# Mutating a minibinder against a DUF4177 domain-containing protein

The target is a DUF4177 domain-containing protein from Bacillota, possibly one domain of it: MKQYKAVAGPKNFSVAKGDSQAAFDTFAEIINREATEGWEYHSMENISVTENPGCTQKPFTINYYMLIFVRDI

The starting binder had 88 residues: QLELPQDATLPLEDDNGNVVGIAPVTATMIIEPPPPGAPPGDEEEEAGFKEVLVNIPGVKTPKQERQAMRMVRIILKELLRRRRRLLQ

This is the structural model for those sequences.
Amino acid sequence: MKQYKAVAGPKNFSVAKGDSQAAFDTFAEIINREATEGWEYHSMENISVTENPGCTQKPFTINYYMLIFVRDI
Amino acid sequence: QLELPQDATLPLEDDNGNVVGIAPVTATMIIEPPPPGAPPGDEEEEAGFKEVLVNIPGVKTPKQERQAMRMVRIILKELLRRRRRLLQ
């Protein structure tokens, strides 16, 4: 049986500004913390949630960068 | 905690596209407050959840693993939408 665990990636993540070392350190910290008890890092997934607040505001999209771990049990 | 309120299912296919089983899928989002000292900003993006756990029985083949990941993404979208509504 496959079990999946999703955790939120780093807050305020921005690779486009060239601050890649801080982003890598934060990813590694999360992966090392969460990859216990048989969990293995699988992938990062961009989960987009689109909100439609109604007729007075335009729809908008929030992107969640989620780190996915998997284990067999 | 947020749980998927309806029993979700995933029709698992063989390599030929035949449905060989219907997996009952369960998912739970653990909601916790963000740690103190989080930078100010878009608090809706930073409103804390710890993790989402998704169980999908019967996944064996690489094709079925791809089916499972599609289901995981759908579940994550749904639970994140529900969490946002609770915060509003």

The site lay mainly on the target's β-strands. The binder's third strand paired with target Lys2, Tyr4 and Ala6 through backbone hydrogen bonds. Its second helix covered target Tyr4, Ile47, Tyr64 and Met66 and formed salt bridges with target Lys2, Glu45 and Glu51.

All structures and outcomes here are computed predictions, and binding was never measured. Each mutant was made from the running best and compared with it.

## 1. Pro34 to Asp

Binder Pro34 sat in a loop with no steady target contact. I'd call the mutation neutral for predicted binding, and it was not kept. The aspartate made no steady contact either, so its charge probably had little to act on.

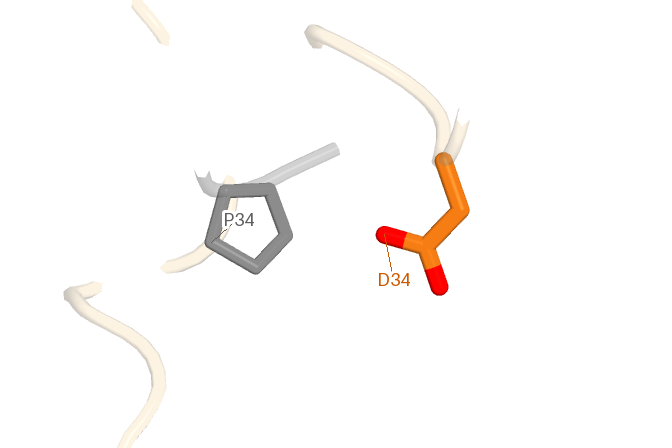
Pro34 to Asp, with the old binder overlaid on the new pose, old side chain gray, new one orange, and no target residue (blue in close-ups) near enough to draw. These views use one predicted model apiece and draw its polar contacts as dashes; a bond that most other predictions lack is treated as absent in the text.

## 2. Arg83 to Met

Binder Arg83, in the second helix, had no steady target contact. Once it became methionine, the predicted interaction was strengthened, and this mutant became the running best.

Met83 packed against target Tyr64. Binder Arg84 also gained packing and a hydrogen bond with that tyrosine, while binder Phe49 reached target Val7. A flexible, nonpolar side chain probably suited the aromatic ring better and may have helped the neighboring arginine settle against it.

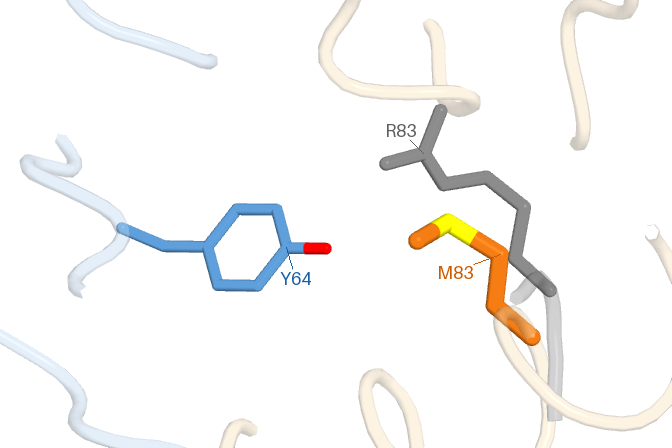
Arg83 to Met, with target Tyr64.

## 3. Leu53 to Met

Binder Leu53, in the third strand, rested against target Gln3, Lys5 and Trp39. For the methionine variant, predicted binding was no different, so leucine stayed. Methionine touched the same three residues, suggesting that either hydrophobic shape could cover this patch.

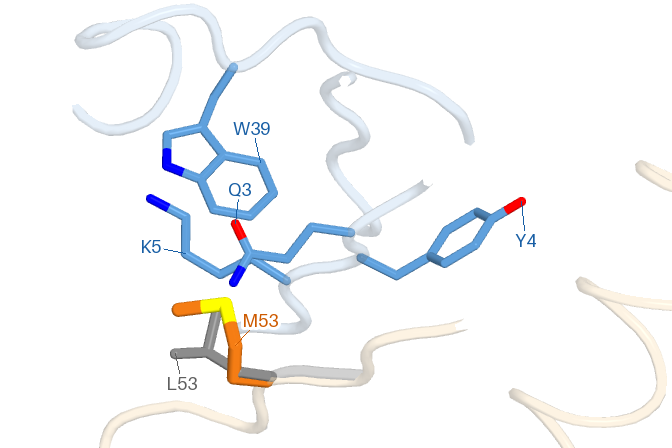
Leu53 to Met, with target Gln3, Tyr4, Lys5 and Trp39.

## 4. Glu43 to Asp

Binder Glu43, in the first helix, only grazed target Lys11. I'd call shortening it to aspartate neutral in the model, and the running best stood. Asp43 had no steady target contact, so the original touch had probably contributed little.

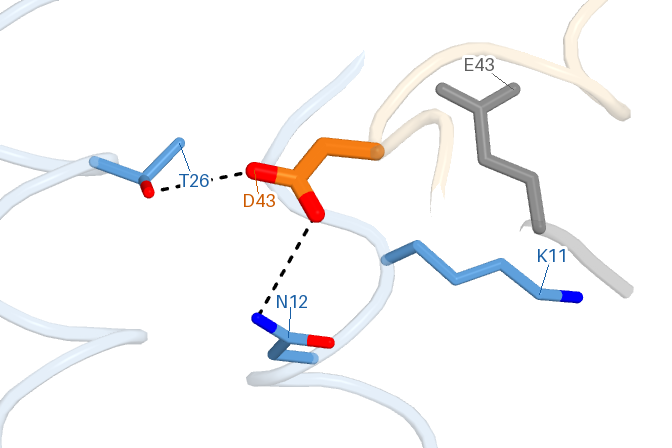
Glu43 to Asp, with the old binder overlaid on the new pose, near target Lys11, Asn12 and Thr26.

## 5. Ile74 to Arg

Binder Ile74 belonged to the second helix but made no steady target contact. With arginine in its place, the predicted interaction was preserved, and the mutation was set aside. Arg74 also found no partner on the target, which likely explains why so different a side chain was tolerated.

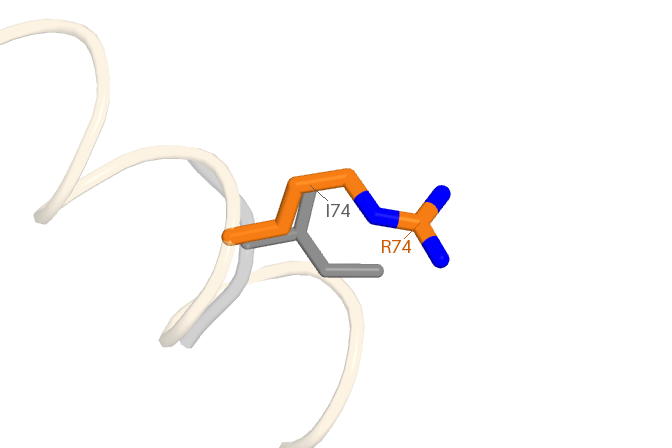
Ile74 to Arg, with no target residue near enough to draw.

## 6. Glu51 to Asn

Binder Glu51, in the third strand, lay against target Lys5. The asparagine variant was predicted to bind about as well and was not adopted. Asn51 only brushed target Lys5, Ala6 and Val7. Neither the negative charge nor the closer packing seemed necessary.

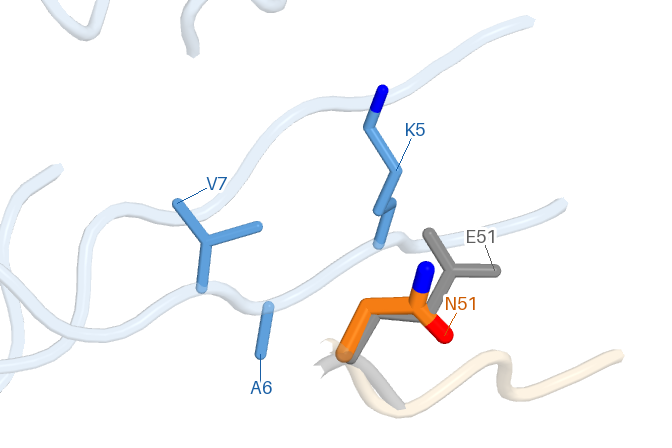
Binder Glu51 to Asn, with target Lys5, Ala6 and Val7.

## 7. Pro5 to Glu

Binder Pro5, in the first strand, had no steady target contact. I'd call the glutamate a winner for predicted binding, and it joined Met83 in the running best.

Glu5 made no steady contact either, and binder Asn55 lost its packing against target Gln3, so the contacts do not explain the gain. One possibility is an effect on the binder's own fold, since replacing proline restores a backbone NH and frees the strand's geometry.

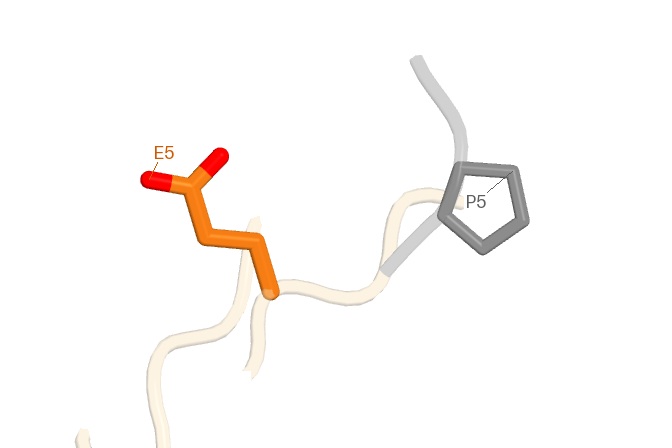
Pro5 to Glu, with the old binder overlaid on the new pose and no target residue near enough to draw.

## 8. Glu45 to Asn

Binder Glu45, in the first helix, made glancing contact with target Lys11. After the change to asparagine, the modelled interaction remained comparable, and glutamate was retained. Asn45 had no steady target contact, suggesting that the acid had gained little from the nearby lysine.

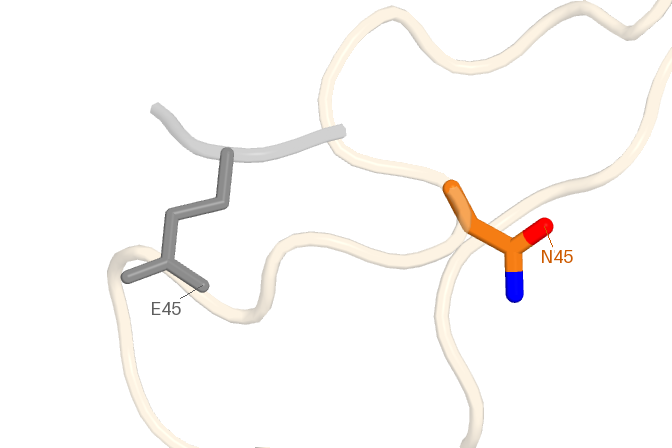
Binder Glu45 to Asn, with the old binder overlaid on the new pose and no target residue near enough to draw.

## 9. Val52 to Asn

Binder Val52, in the third strand, shared a backbone hydrogen bond with target Ala6. For the asparagine variant, predicted binding was far worse, and the mutation was rejected.

The backbone bond survived, but binder Met69 lost its packing on target Tyr4, as did binder Leu76 on target Ile47. Valine is nonpolar and, being β-branched, favors strands. A polar amide probably fitted poorly near target Ala6 and Met66 and may also have destabilized the strand.

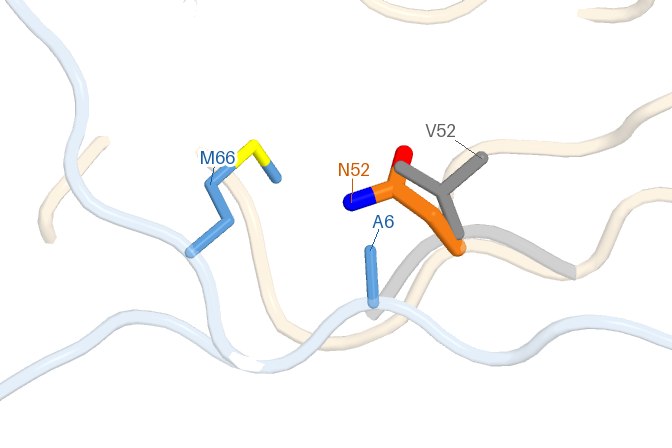
Val52 to Asn, with target Ala6 and Met66.

## 10. Glu51 to Tyr

In the current running best, binder Glu51 only skimmed target Lys5, Ala6 and Val7. I'd call tyrosine here neutral for computed binding, and it was not kept. The ring touched the same residues just as lightly, apparently finding no pocket to fill. Binder Leu53 gained packing on target Lys5 without evident benefit.

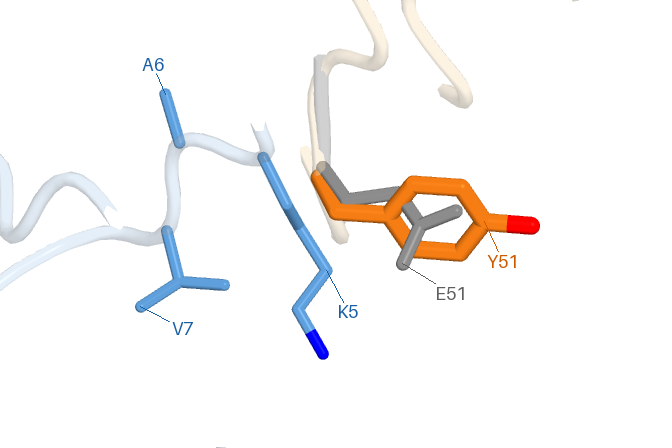
Binder Glu51 to Tyr, with target Lys5, Ala6 and Val7.

## 11. Asn55 to Ser

Binder Asn55, in the third strand, packed against target Met1 and hydrogen-bonded to target Gln3. Once serine was introduced, the predicted interaction held steady, leaving the running best unchanged. Ser55 kept the hydrogen bond but lost the packing, so a small polar residue seemed sufficient.

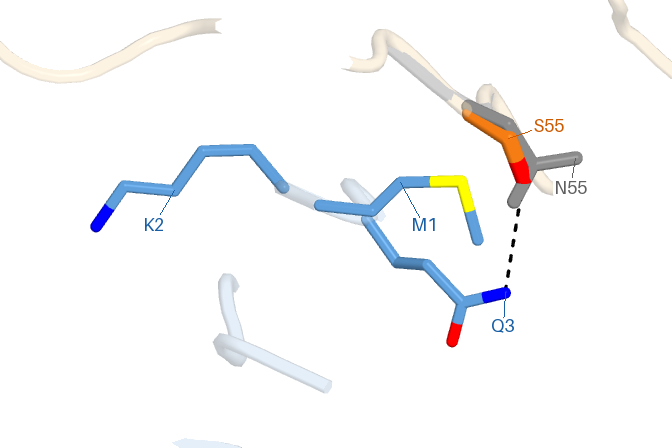
Asn55 to Ser, with target Met1, Lys2 and Gln3.

## 12. Glu45 to Val

Binder Glu45 lay at the fringe of the site, just reaching target Lys11. The valine variant was expected to bind no differently and was dropped. Val45 made the same faint contact. With acidic, neutral polar and hydrophobic residues all tolerated, this position probably contributed little.

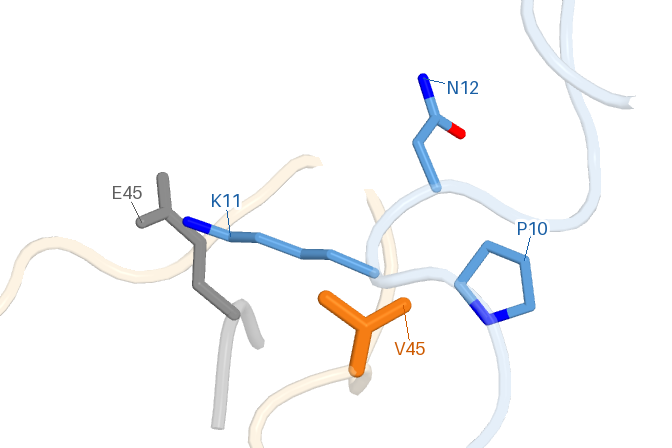
Binder Glu45 to Val, with the old binder overlaid on the new pose, near target Pro10, Lys11 and Asn12.

## 13. Leu53 to Ile

Binder Leu53 now packed against target Gln3 and Trp39. I'd call isoleucine an even trade for predicted binding, so leucine remained. Ile53 kept target Trp39 and exchanged Gln3 for Lys5. All three hydrophobic residues tried here reached the tryptophan, which may explain their equivalence.

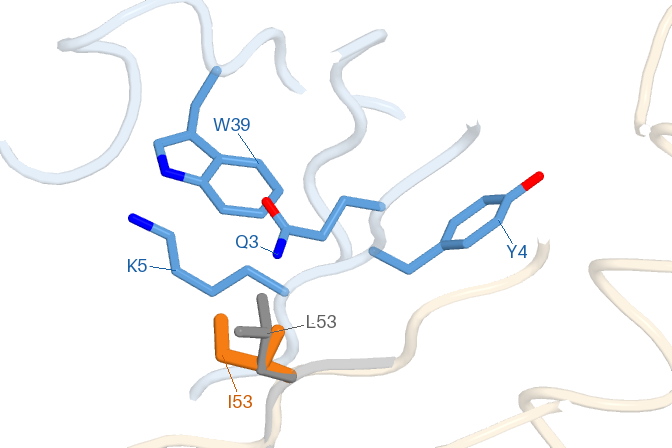
Leu53 to Ile, with target Gln3, Tyr4, Lys5 and Trp39.

## 14. Glu51 to Thr

Binder Glu51 lightly touched target Lys5, Ala6 and Val7. With threonine substituted, the modelled interaction was maintained, and the running best stood. Thr51 grazed only target Ala6 and Val7. Threonine favors strands, but that property brought no apparent advantage here.

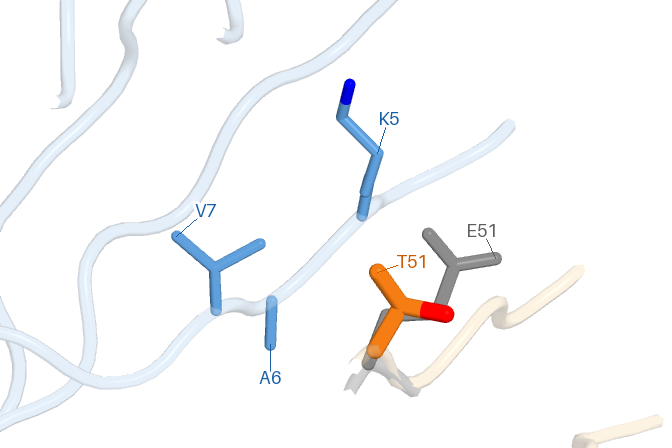
Binder Glu51 to Thr, with target Ala6 and Val7 and the nearby Lys5.

## 15. Val52 to Gln

Binder Val52 paired through its backbone with target Ala6. For the glutamine variant, predicted binding was far weaker, and valine was retained.

The backbone bond again persisted, and binder Leu53 and Asn55 even gained packing on target Lys5 and Gln3, respectively. The contacts therefore do not explain the loss. Asparagine and glutamine both replace a compact, β-branched hydrocarbon with a polar amide, which is the likeliest shared cause.

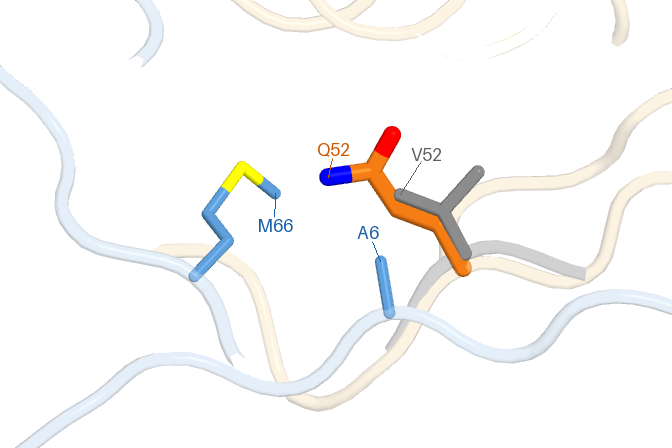
Val52 to Gln, with target Ala6 and Met66.

## 16. Glu44 to Asp

Binder Glu44, in the first helix, was linked to target Lys11 by a hydrogen bond involving the backbone. I'd call aspartate neutral for expected binding, and it was not carried forward. Asp44 had no steady target contact, suggesting that this peripheral bond was dispensable.

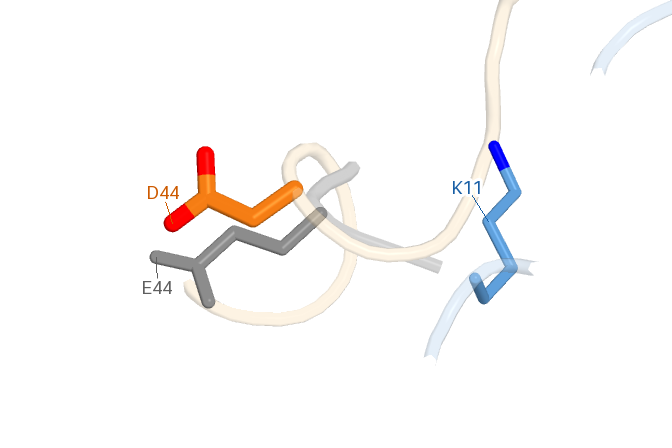
Glu44 to Asp, with target Lys11.

## 17. Glu65 to Arg

Binder Glu65, in the second helix, packed against target Lys2 and formed a salt bridge with it. Once the charge was reversed, the predicted interaction was essentially preserved, and the running best did not change.

Arg65 lost the bridge and only brushed target Lys2 and Tyr4. Exposed salt bridges compete with water and often add little, which may have been the case here.

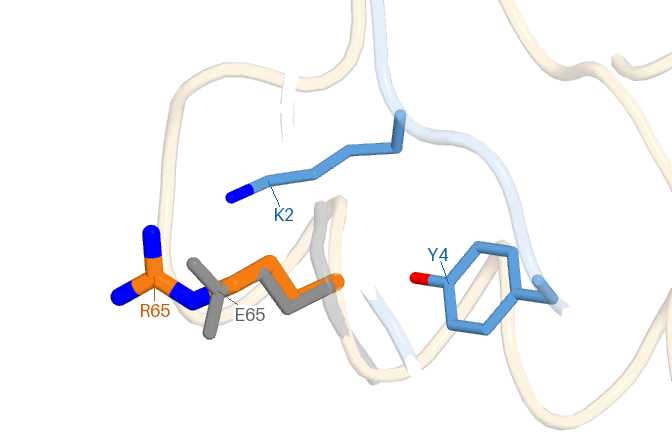
Glu65 to Arg, with target Lys2 and Tyr4.

## 18. Glu51 to Asp

Binder Glu51 lay loosely alongside target Lys5, Ala6 and Val7. The aspartate variant was predicted to bind much the same and was not kept. Asp51 made the same light contacts. Like asparagine, tyrosine and threonine, it probably engaged the target too little to matter.

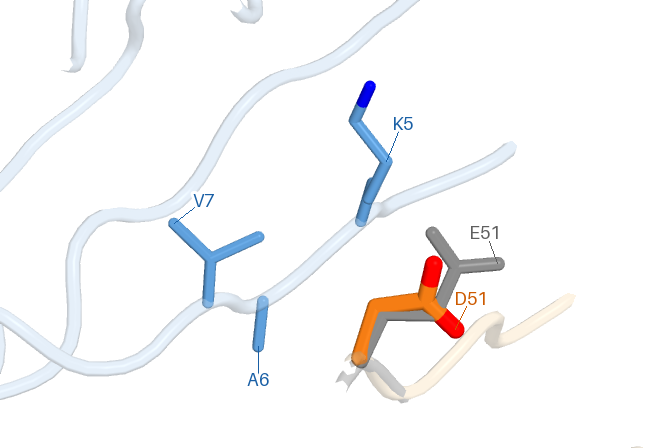
Binder Glu51 to Asp, with target Lys5, Ala6 and Val7.

## What the target wants from a binder

The best design combined Arg83 to Met with Pro5 to Glu. It was predicted to bind far better than the start, with a confidently modelled interface.

Its sequence was: QLELEQDATLPLEDDNGNVVGIAPVTATMIIEPPPPGAPPGDEEEEAGFKEVLVNIPGVKTPKQERQAMRMVRIILKELLRRMRRLLQ

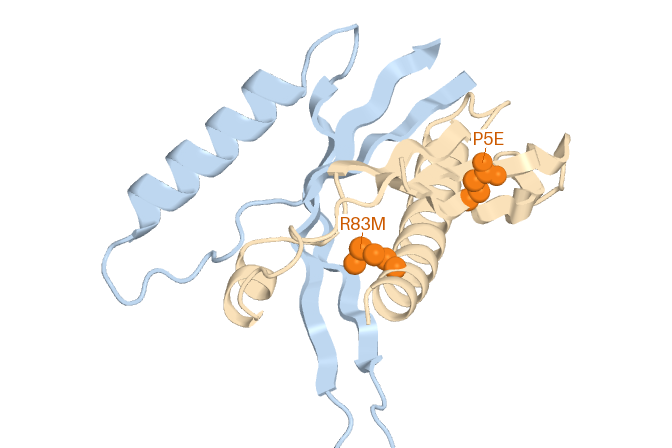
The final complex, with the target pale blue, the binder pale orange and the changed side chains, Glu5 and Met83, as orange spheres.

The predictions favor a paired strand backed by a hydrophobic helix face. Binder Val52, Val54 and Ile56 made backbone hydrogen bonds to target Ala6, Tyr4 and Lys2. Position 52 was the most sensitive one tested: keep valine and avoid polar amides, even when the backbone bond survives. Position 53 accepted leucine, methionine or isoleucine against target Trp39, and position 55 accepted asparagine or serine to bond with target Gln3.

On the helix, binder Ala68, Met69 and Val72 covered target Tyr4, while Leu76 and Leu80 covered target Ile47, and loop residue Phe49 met target Met66. Binder Arg73 paired with target Glu45, and Arg84 and Arg85 with target Glu51. These positions were never mutated, so the case for their nonpolar or basic side chains rests on modelled contacts alone.

The predictions also favor methionine over arginine at binder position 83, against target Tyr64, and glutamate over proline at position 5, probably for an indirect reason. They give little cause to tune binder positions 34, 43 to 45, 51, 65 or 74, where every mutation tried left predicted binding about the same.